The target is a bacterial pyridoxamine 5'-phosphate oxidase N-terminal domain-containing protein.

Target sequence: MTLDPQVDHRLRTEQNLWLATVRPNGTPHLVAIWFVWVAEKIYLCTGGDSVKVRNLTQNPQVSLALEDGTRPIVIEGLARPIDHPPAAVVDEFQRKYAWNIAGDDTYTQVIEIEPKRIRA

Starting nanobody (VHH) sequence: QVQLQESGGGLEQAGDSLRLSCAASGLTSSVNGIGWFRQAPGKEREFVAYIIWSNGNTYYTNSVKGRFTISRDNAKNTVYLQMNSLKPEDTAVYYCARAYSPGFSWYAEDYDYWGQGTQVTVSS

Predicted structure:
């Protein structure tokens, strides 16, 4: 996937995205969350028993959007929990948010999202 | 490990002011937001206010805008809810809660860590 450099820049620098997941009963769930963009994938770090993790474990289809609807970036993708994030992911959370996710004992679940479509 | 402890609740008259405190421990300095929720008898927990720890950005439910102010003291790891112009409708148990990462949600289900609650009662 060849990505517009401006889209890549915004994914590396913007603070928040909105994450949409589907509950087991089919209803939508929408939350804002911190994220990093590494090796053309989105990574999140959150609580392992959270609603978003339960939802994406049952239905891995997710939609993501950056905050500015007048300059939209929308990502449709497949999410999965992973146990061992790549070192580059840990480094990028540290760079972007001053957050050492490897040392965090409360938000212990990393989610990897593989984009299937990026609309910008 | 994250621990949250509310304090400062009490009995007030309508029009009075009250400040709640949420002492937080185990937070990383730059990552978390803290929200206040309240629960009146027989009702569900309702979002009140939210502050992002790292940058101080704040959000409020409409019924408290202009009356309540959320703030933080990083040196004390404490979040405050200043409640002015109290109304009987503000009577509730007030909880502080930690959000997942910096995002906030109006839904209590998106908060993993909760304090024990502090009772606020406002009489006419």

All structures and effects on binding described here are computed predictions, not laboratory measurements.

The first mutant carries Gly103→Lys in the binder's CDR3 (numbering is sequential along each chain). The glycine only grazes target Ala32. Predicted affinity is higher, and this mutant becomes the incumbent, the best design so far and the basis for the next edit. The lysine lies against target Ala32, Ile33 and Trp34, probably using its long hydrocarbon stem to cover surface that glycine cannot reach. Elsewhere, binder Ser29 gains contact with target Thr106 and Tyr107, while binder Asp110 loses its packing against target His29.

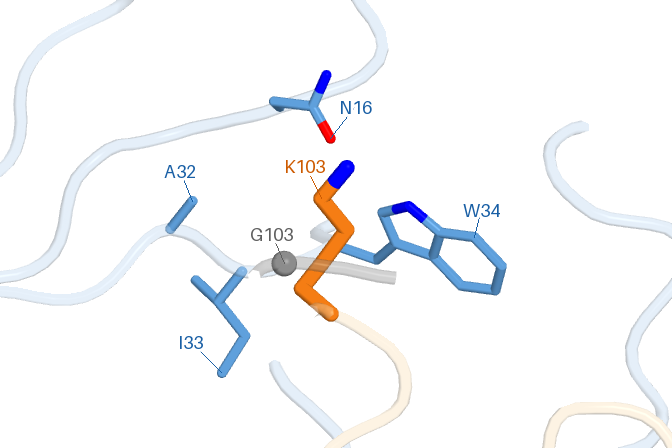
Gly103→Lys beside target Asn16, Ala32, Ile33 and Trp34, with the old residue in gray, the new side chain in orange and target residues in blue. The close-ups each come from a single predicted structure, whose polar contacts are dashed; only those that persist from model to model count as bonds in the text.

Glu109→Arg changes a CDR3 residue that forms a salt bridge with target Arg23 and rests against target Val51. The edit is predicted to destabilize the complex severely. No reliable bound arrangement emerges, but a likely cause is that the charge reversal replaces attraction to Arg23 with repulsion.

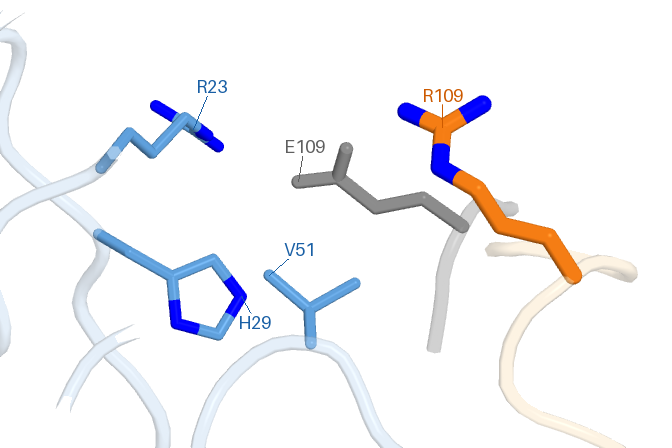
Glu109→Arg with target Arg23, His29 and Val51.

Tyr100→Asn, also in CDR3, replaces a residue that packs against target Asp49 and Ser50 and makes backbone hydrogen bonds with target Thr46 and Gly47. This is predicted to be helpful, so Asn100 joins Lys103 in the incumbent. Both hydrogen bonds and the Ser50 contact survive, while packing shifts from Asp49 to Gly47. A compact polar side chain may fit this target loop more comfortably than a large ring.

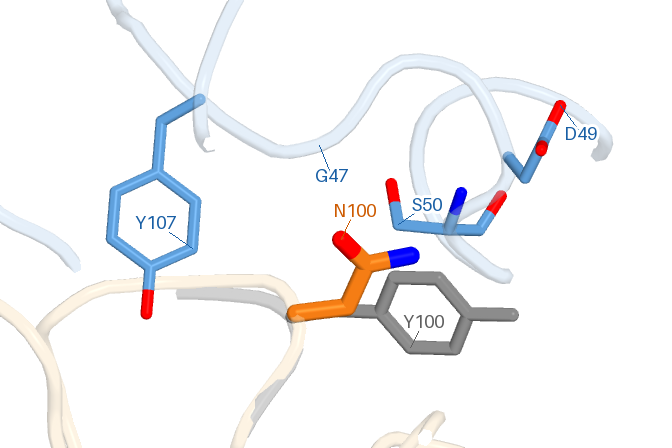
Tyr100→Asn among target Gly47, Asp49, Ser50 and Tyr107.

Asp110→Tyr puts an aromatic ring in place of a CDR3 carboxylate that hydrogen-bonds to target His29. Predicted affinity is far lower, and the incumbent stands. The mutant cannot be placed on the target with confidence. Tyrosine can form hydrogen bonds too, but its hydroxyl sits much farther from the backbone and probably cannot reproduce this one.

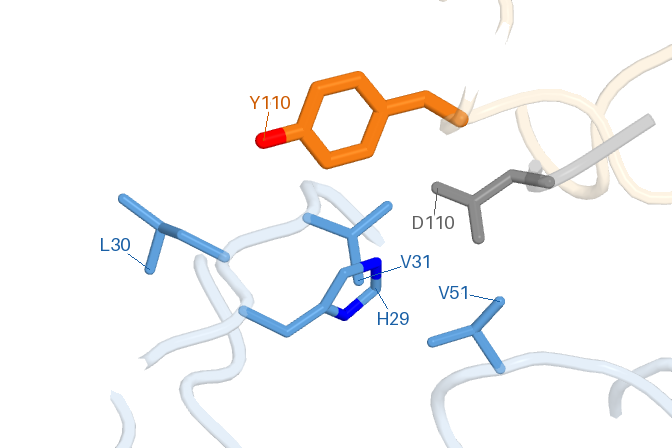
Asp110→Tyr near target His29, Leu30, Val31 and Val51.

Ala99→Asn alters a CDR3 residue whose only contact is a backbone hydrogen bond with target Tyr107. The edit is predicted to stabilize the complex and is carried forward with Asn100 and Lys103. Position 99 keeps its bond and adds no target contact of its own. However, binder Asn32 now hydrogen-bonds to target Tyr107, and binder Ser101 to target Thr46 and Lys52. The asparagine seems to act indirectly, perhaps by shaping the loops so that these neighbors meet their partners.

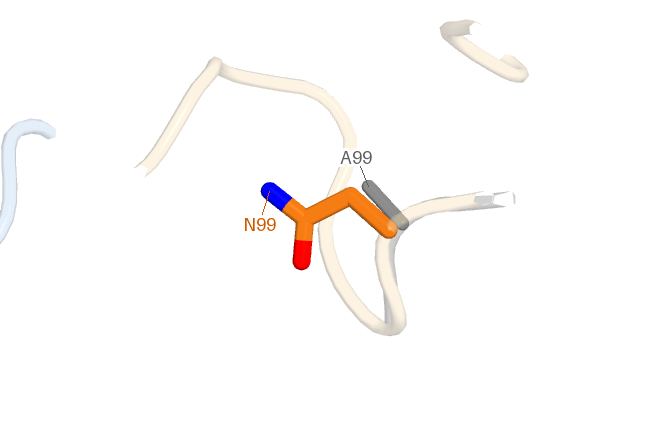
Ala99→Asn, with no target residue near enough to be drawn.

Tyr107→Trp concerns the binder's own Tyr107, in CDR3, which lies along target His29, Leu30 and Val31 and hydrogen-bonds to the backbone of Leu30. The swap is predicted to be very harmful and is not kept. There is no dependable bound structure to inspect. Although still aromatic, tryptophan lacks the hydroxyl, and its wider ring may fit poorly against this target strand.

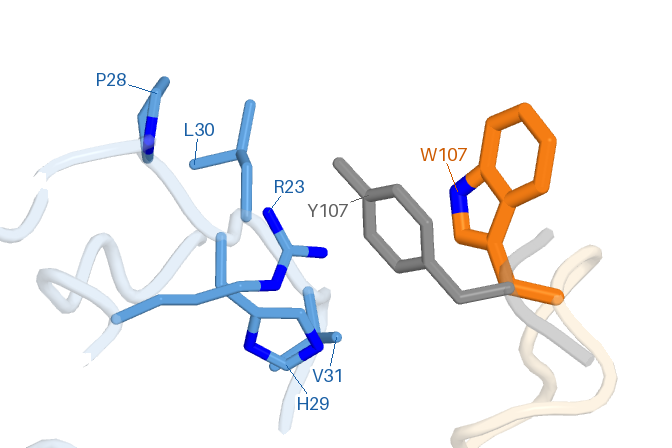
Binder Tyr107→Trp with target Arg23, Pro28, His29, Leu30 and Val31.

With Asn99→His, a ring replaces the amide at the position that makes a backbone hydrogen bond with target Tyr107. Predicted affinity is much lower than the incumbent's. That bond persists, but binder Ile52 in CDR2 loses contact with target Trp34, and binder Ser101 loses its bond to target Lys52. The bulkier histidine plausibly nudges the surrounding loops out of position.

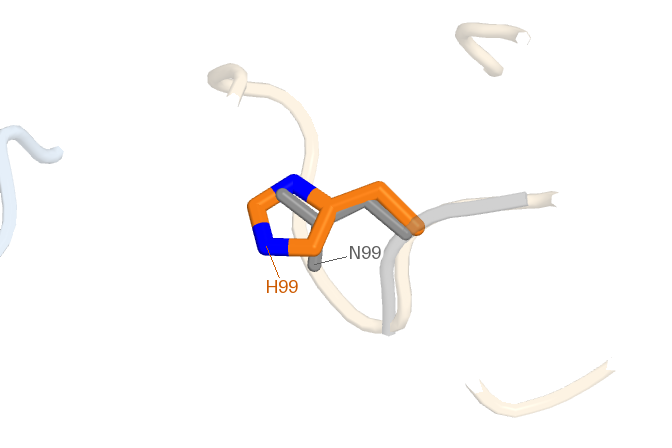
Asn99→His, with no target residue within drawing distance.

In the next mutant, Asp110→Phe exchanges the hydrogen-bonding partner of target His29 for a nonpolar ring. A strong destabilization of the complex is predicted, so aspartate stays. The mutant finds no convincing position on the target. Phenylalanine cannot supply the hydrogen bond, although its bulk or the missing charge could also be responsible.

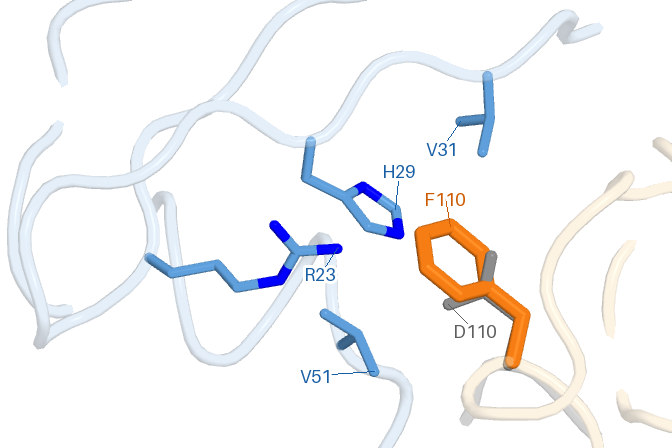
Asp110→Phe laid onto the incumbent's pose, near target Arg23, His29, Val31 and Val51.

Asn99→Gly removes the side chain from the residue linked to target Tyr107 by a backbone hydrogen bond. This is predicted to be very harmful, and Asn99 is retained. The backbone bond again survives, but binder Ser101 loses its bonds to target Thr46 and Lys52, and binder Asn100 no longer packs against target Gly47. Glycine may leave the loop too flexible. Since alanine and histidine also trail asparagine, the position appears to suit a medium-sized polar side chain that supports the loop without crowding it.

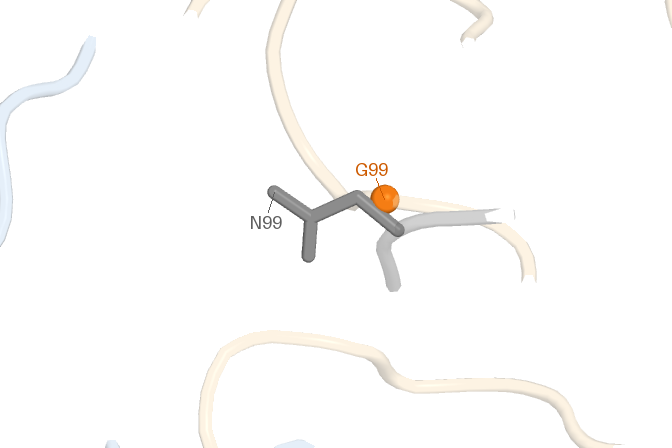
Asn99→Gly, with no target residue close enough to appear.

Asn100→Tyr restores the starting residue, this time beside Asn99. The outgoing asparagine touches target Gly47 and Ser50 and makes backbone hydrogen bonds with target Thr46 and Gly47. Predicted affinity is far lower, so the reversion is dropped. Tyrosine keeps those bonds and shifts its packing from Gly47 back to Asp49. Binder Ser101 loses both of its hydrogen bonds to the target, and binder Lys103 loses a contact with target Asn16. The Ser101 bonds thus seem to need asparagine at both 99 and 100, an example of one edit's effect depending on another.

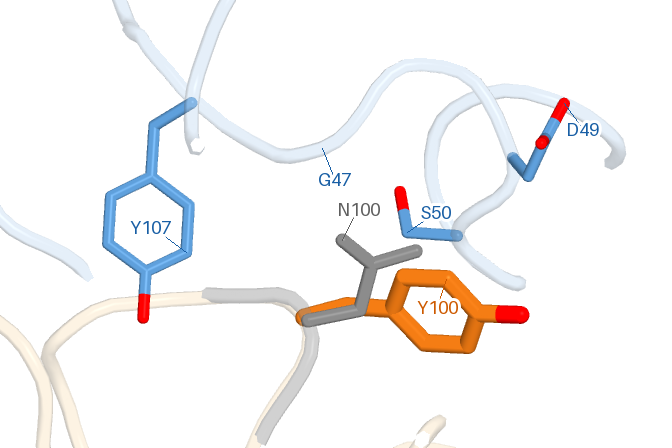
Asn100→Tyr among target Gly47, Asp49, Ser50 and Tyr107.

Asp110→Tyr is now tried on the incumbent that includes Asn99, where the aspartate still hydrogen-bonds to target His29. As before, the edit is predicted to destabilize the complex greatly and is discarded. The bound arrangement is again uncertain, suggesting that the hydrogen bonds gained elsewhere cannot make up for this change.

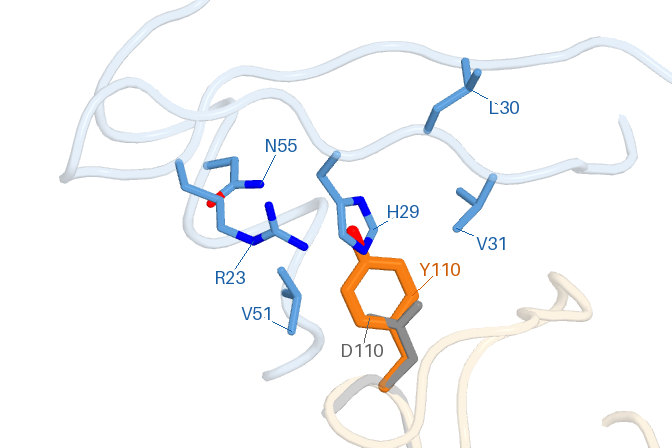
Asp110→Tyr overlaid on the incumbent's pose, with target Arg23, His29, Leu30, Val31, Val51 and Asn55.

Asp110→Asn turns the same partner of target His29 into a neutral amide of nearly identical size. Predicted affinity is much lower, leaving the incumbent unchanged. Even this conservative mutant has no trustworthy placement on the target. Bulk alone therefore cannot explain the results at 110. All three replacements remove the carboxylate, which points to a need for its charge or its particular way of accepting hydrogen bonds.

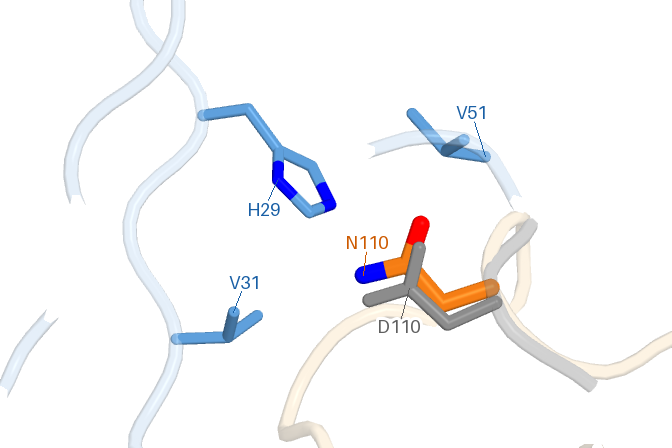
Asp110→Asn set onto the incumbent's pose, beside target His29, Val31 and Val51.

Binder Tyr107→Asn substitutes a short polar group for the ring that covers target His29, Leu30 and Val31 and bonds to the Leu30 backbone. The edit is predicted to be highly harmful, and tyrosine remains. Asparagine makes no consistent target contact, and binder Ser101 loses its bonds to target Thr46 and Lys52. Taken with the tryptophan mutant, this suggests that the site needs tyrosine's combination of reach, flat surface and terminal hydroxyl.

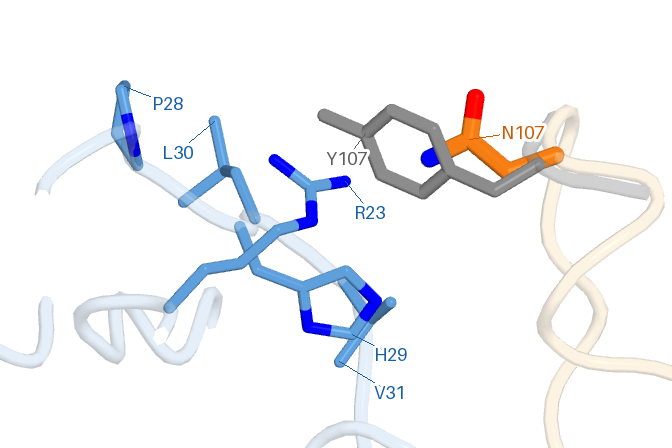
Binder Tyr107→Asn with target Arg23, Pro28, His29, Leu30 and Val31.

In CDR1, Ser29→His enlarges a residue that hydrogen-bonds to target Asp104 and sits against target Tyr107. The complex is predicted to be much less stable, so serine is kept. The mutant's position is too uncertain to assign new contacts. A small hydroxyl probably fits close to this target loop in a way that an imidazole ring cannot.

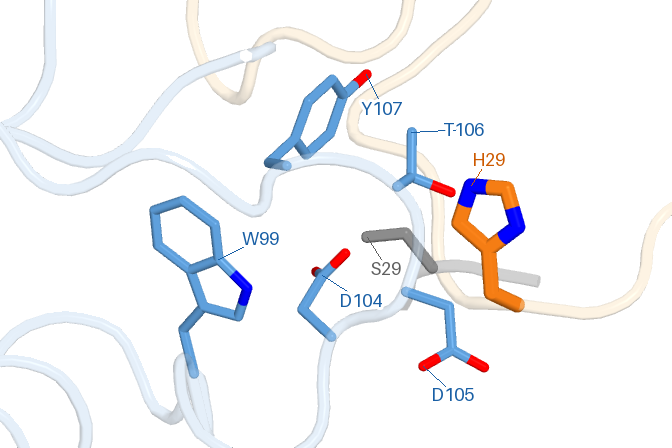
Binder Ser29→His laid onto the incumbent's pose, with target Trp99, Asp104, Asp105, Thr106 and Tyr107.

Asn32→Phe changes another CDR1 residue, one that hydrogen-bonds to target Tyr107. This mutant has far lower predicted affinity and is set aside. The phenylalanine only brushes that tyrosine, and binder Ser101 loses its bond to target Lys52. The edit apparently gives up a specific polar interaction without gaining useful ring packing in return.

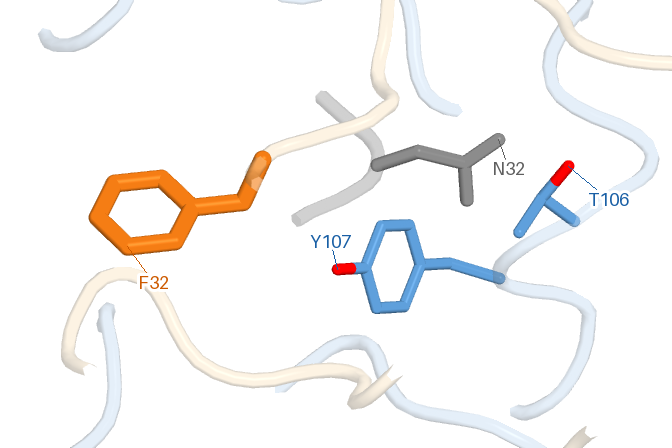
Asn32→Phe next to target Thr106 and Tyr107.

Phe104→Trp enlarges a CDR3 ring that has only marginal contact with target Ala32. The edit is predicted to be harmless but of no clear benefit, so the incumbent keeps phenylalanine. Tryptophan reaches target Trp18, and binder Ser101 gains a backbone hydrogen bond with target Tyr107, while binder Lys103 loses its packing against target Asn16. The gains and the loss may roughly cancel.

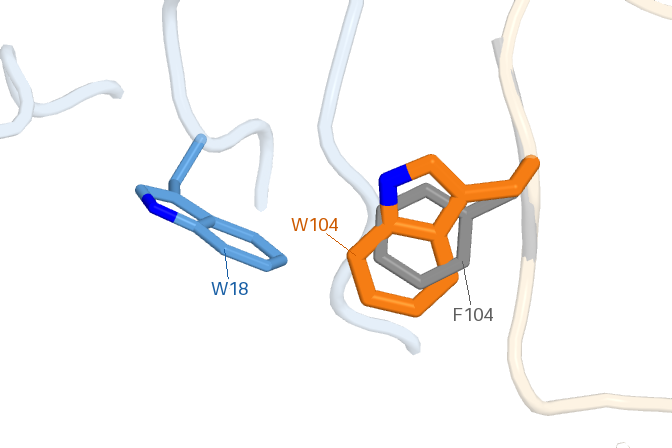
Phe104→Trp beside target Trp18.

Arg98→Leu places a shorter, nonpolar side chain at the base of CDR3. The arginine hydrogen-bonds to target Thr106 and Tyr107 in the starting design, but only skims them in the incumbent. The change is predicted to be very harmful and is not adopted. No well-defined complex results, and the arginine's faint contacts do not explain so large an effect. It may support the shape of CDR3 or complement the acidic residues of the nearby target loop.

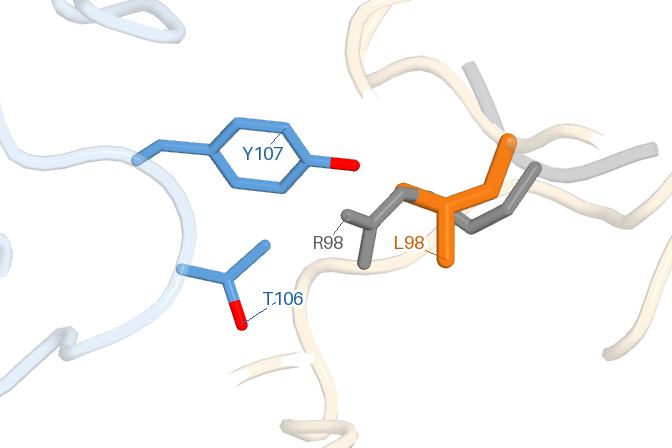
Arg98→Leu near target Thr106 and Tyr107.

The best design overall is the incumbent carrying Ala99→Asn/Tyr100→Asn/Gly103→Lys. Its predicted affinity is far higher than that of the starting nanobody, and its interface is modelled with confidence.

Final sequence: QVQLQESGGGLEQAGDSLRLSCAASGLTSSVNGIGWFRQAPGKEREFVAYIIWSNGNTYYTNSVKGRFTISRDNAKNTVYLQMNSLKPEDTAVYYCARNNSPKFSWYAEDYDYWGQGTQVTVSS

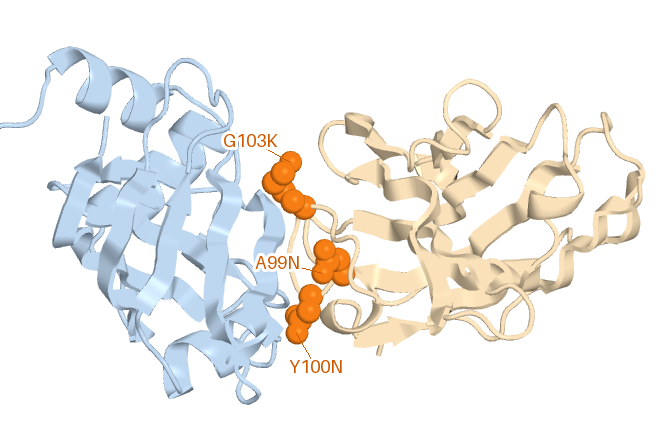
The whole final complex, with the target in pale blue, the binder in pale orange and the side chains of Ala99→Asn/Tyr100→Asn/Gly103→Lys as orange spheres.

Against this target, the predictions favor an interface led by CDR3. Asparagines at binder positions 99 and 100 appear to position Ser101 for hydrogen bonds with target Thr46 and Lys52. At 103, lysine is preferred to glycine, covering target Ala32, Ile33 and Trp34 and bonding to target Asn16 in the final model. Farther along the loop, the predictions favor tyrosine at 107 against target His29 to Val31, glutamate at 109 opposite target Arg23, and aspartate at 110 facing target His29.

In CDR1, they favor small polar side chains, with Ser29 bonding to target Asp104 and Asn32 to target Tyr107. Binder Val31, Ile52 and Pro102 pack around target Trp34, and binder Trp106 against target Trp18, though no mutant tests these positions. Binder position 104 accepts either phenylalanine or tryptophan.

The predictions argue against reversing the binder's charge at 109, removing the carboxylate at 110, or trading its Tyr107 for tryptophan or asparagine. They also disfavor the rings tried at 29, 32, 99 and 100, glycine at 99, and leucine in place of Arg98. Positions 98 and 99 deserve particular care, because their side chains hardly meet the target yet strongly affect predicted affinity.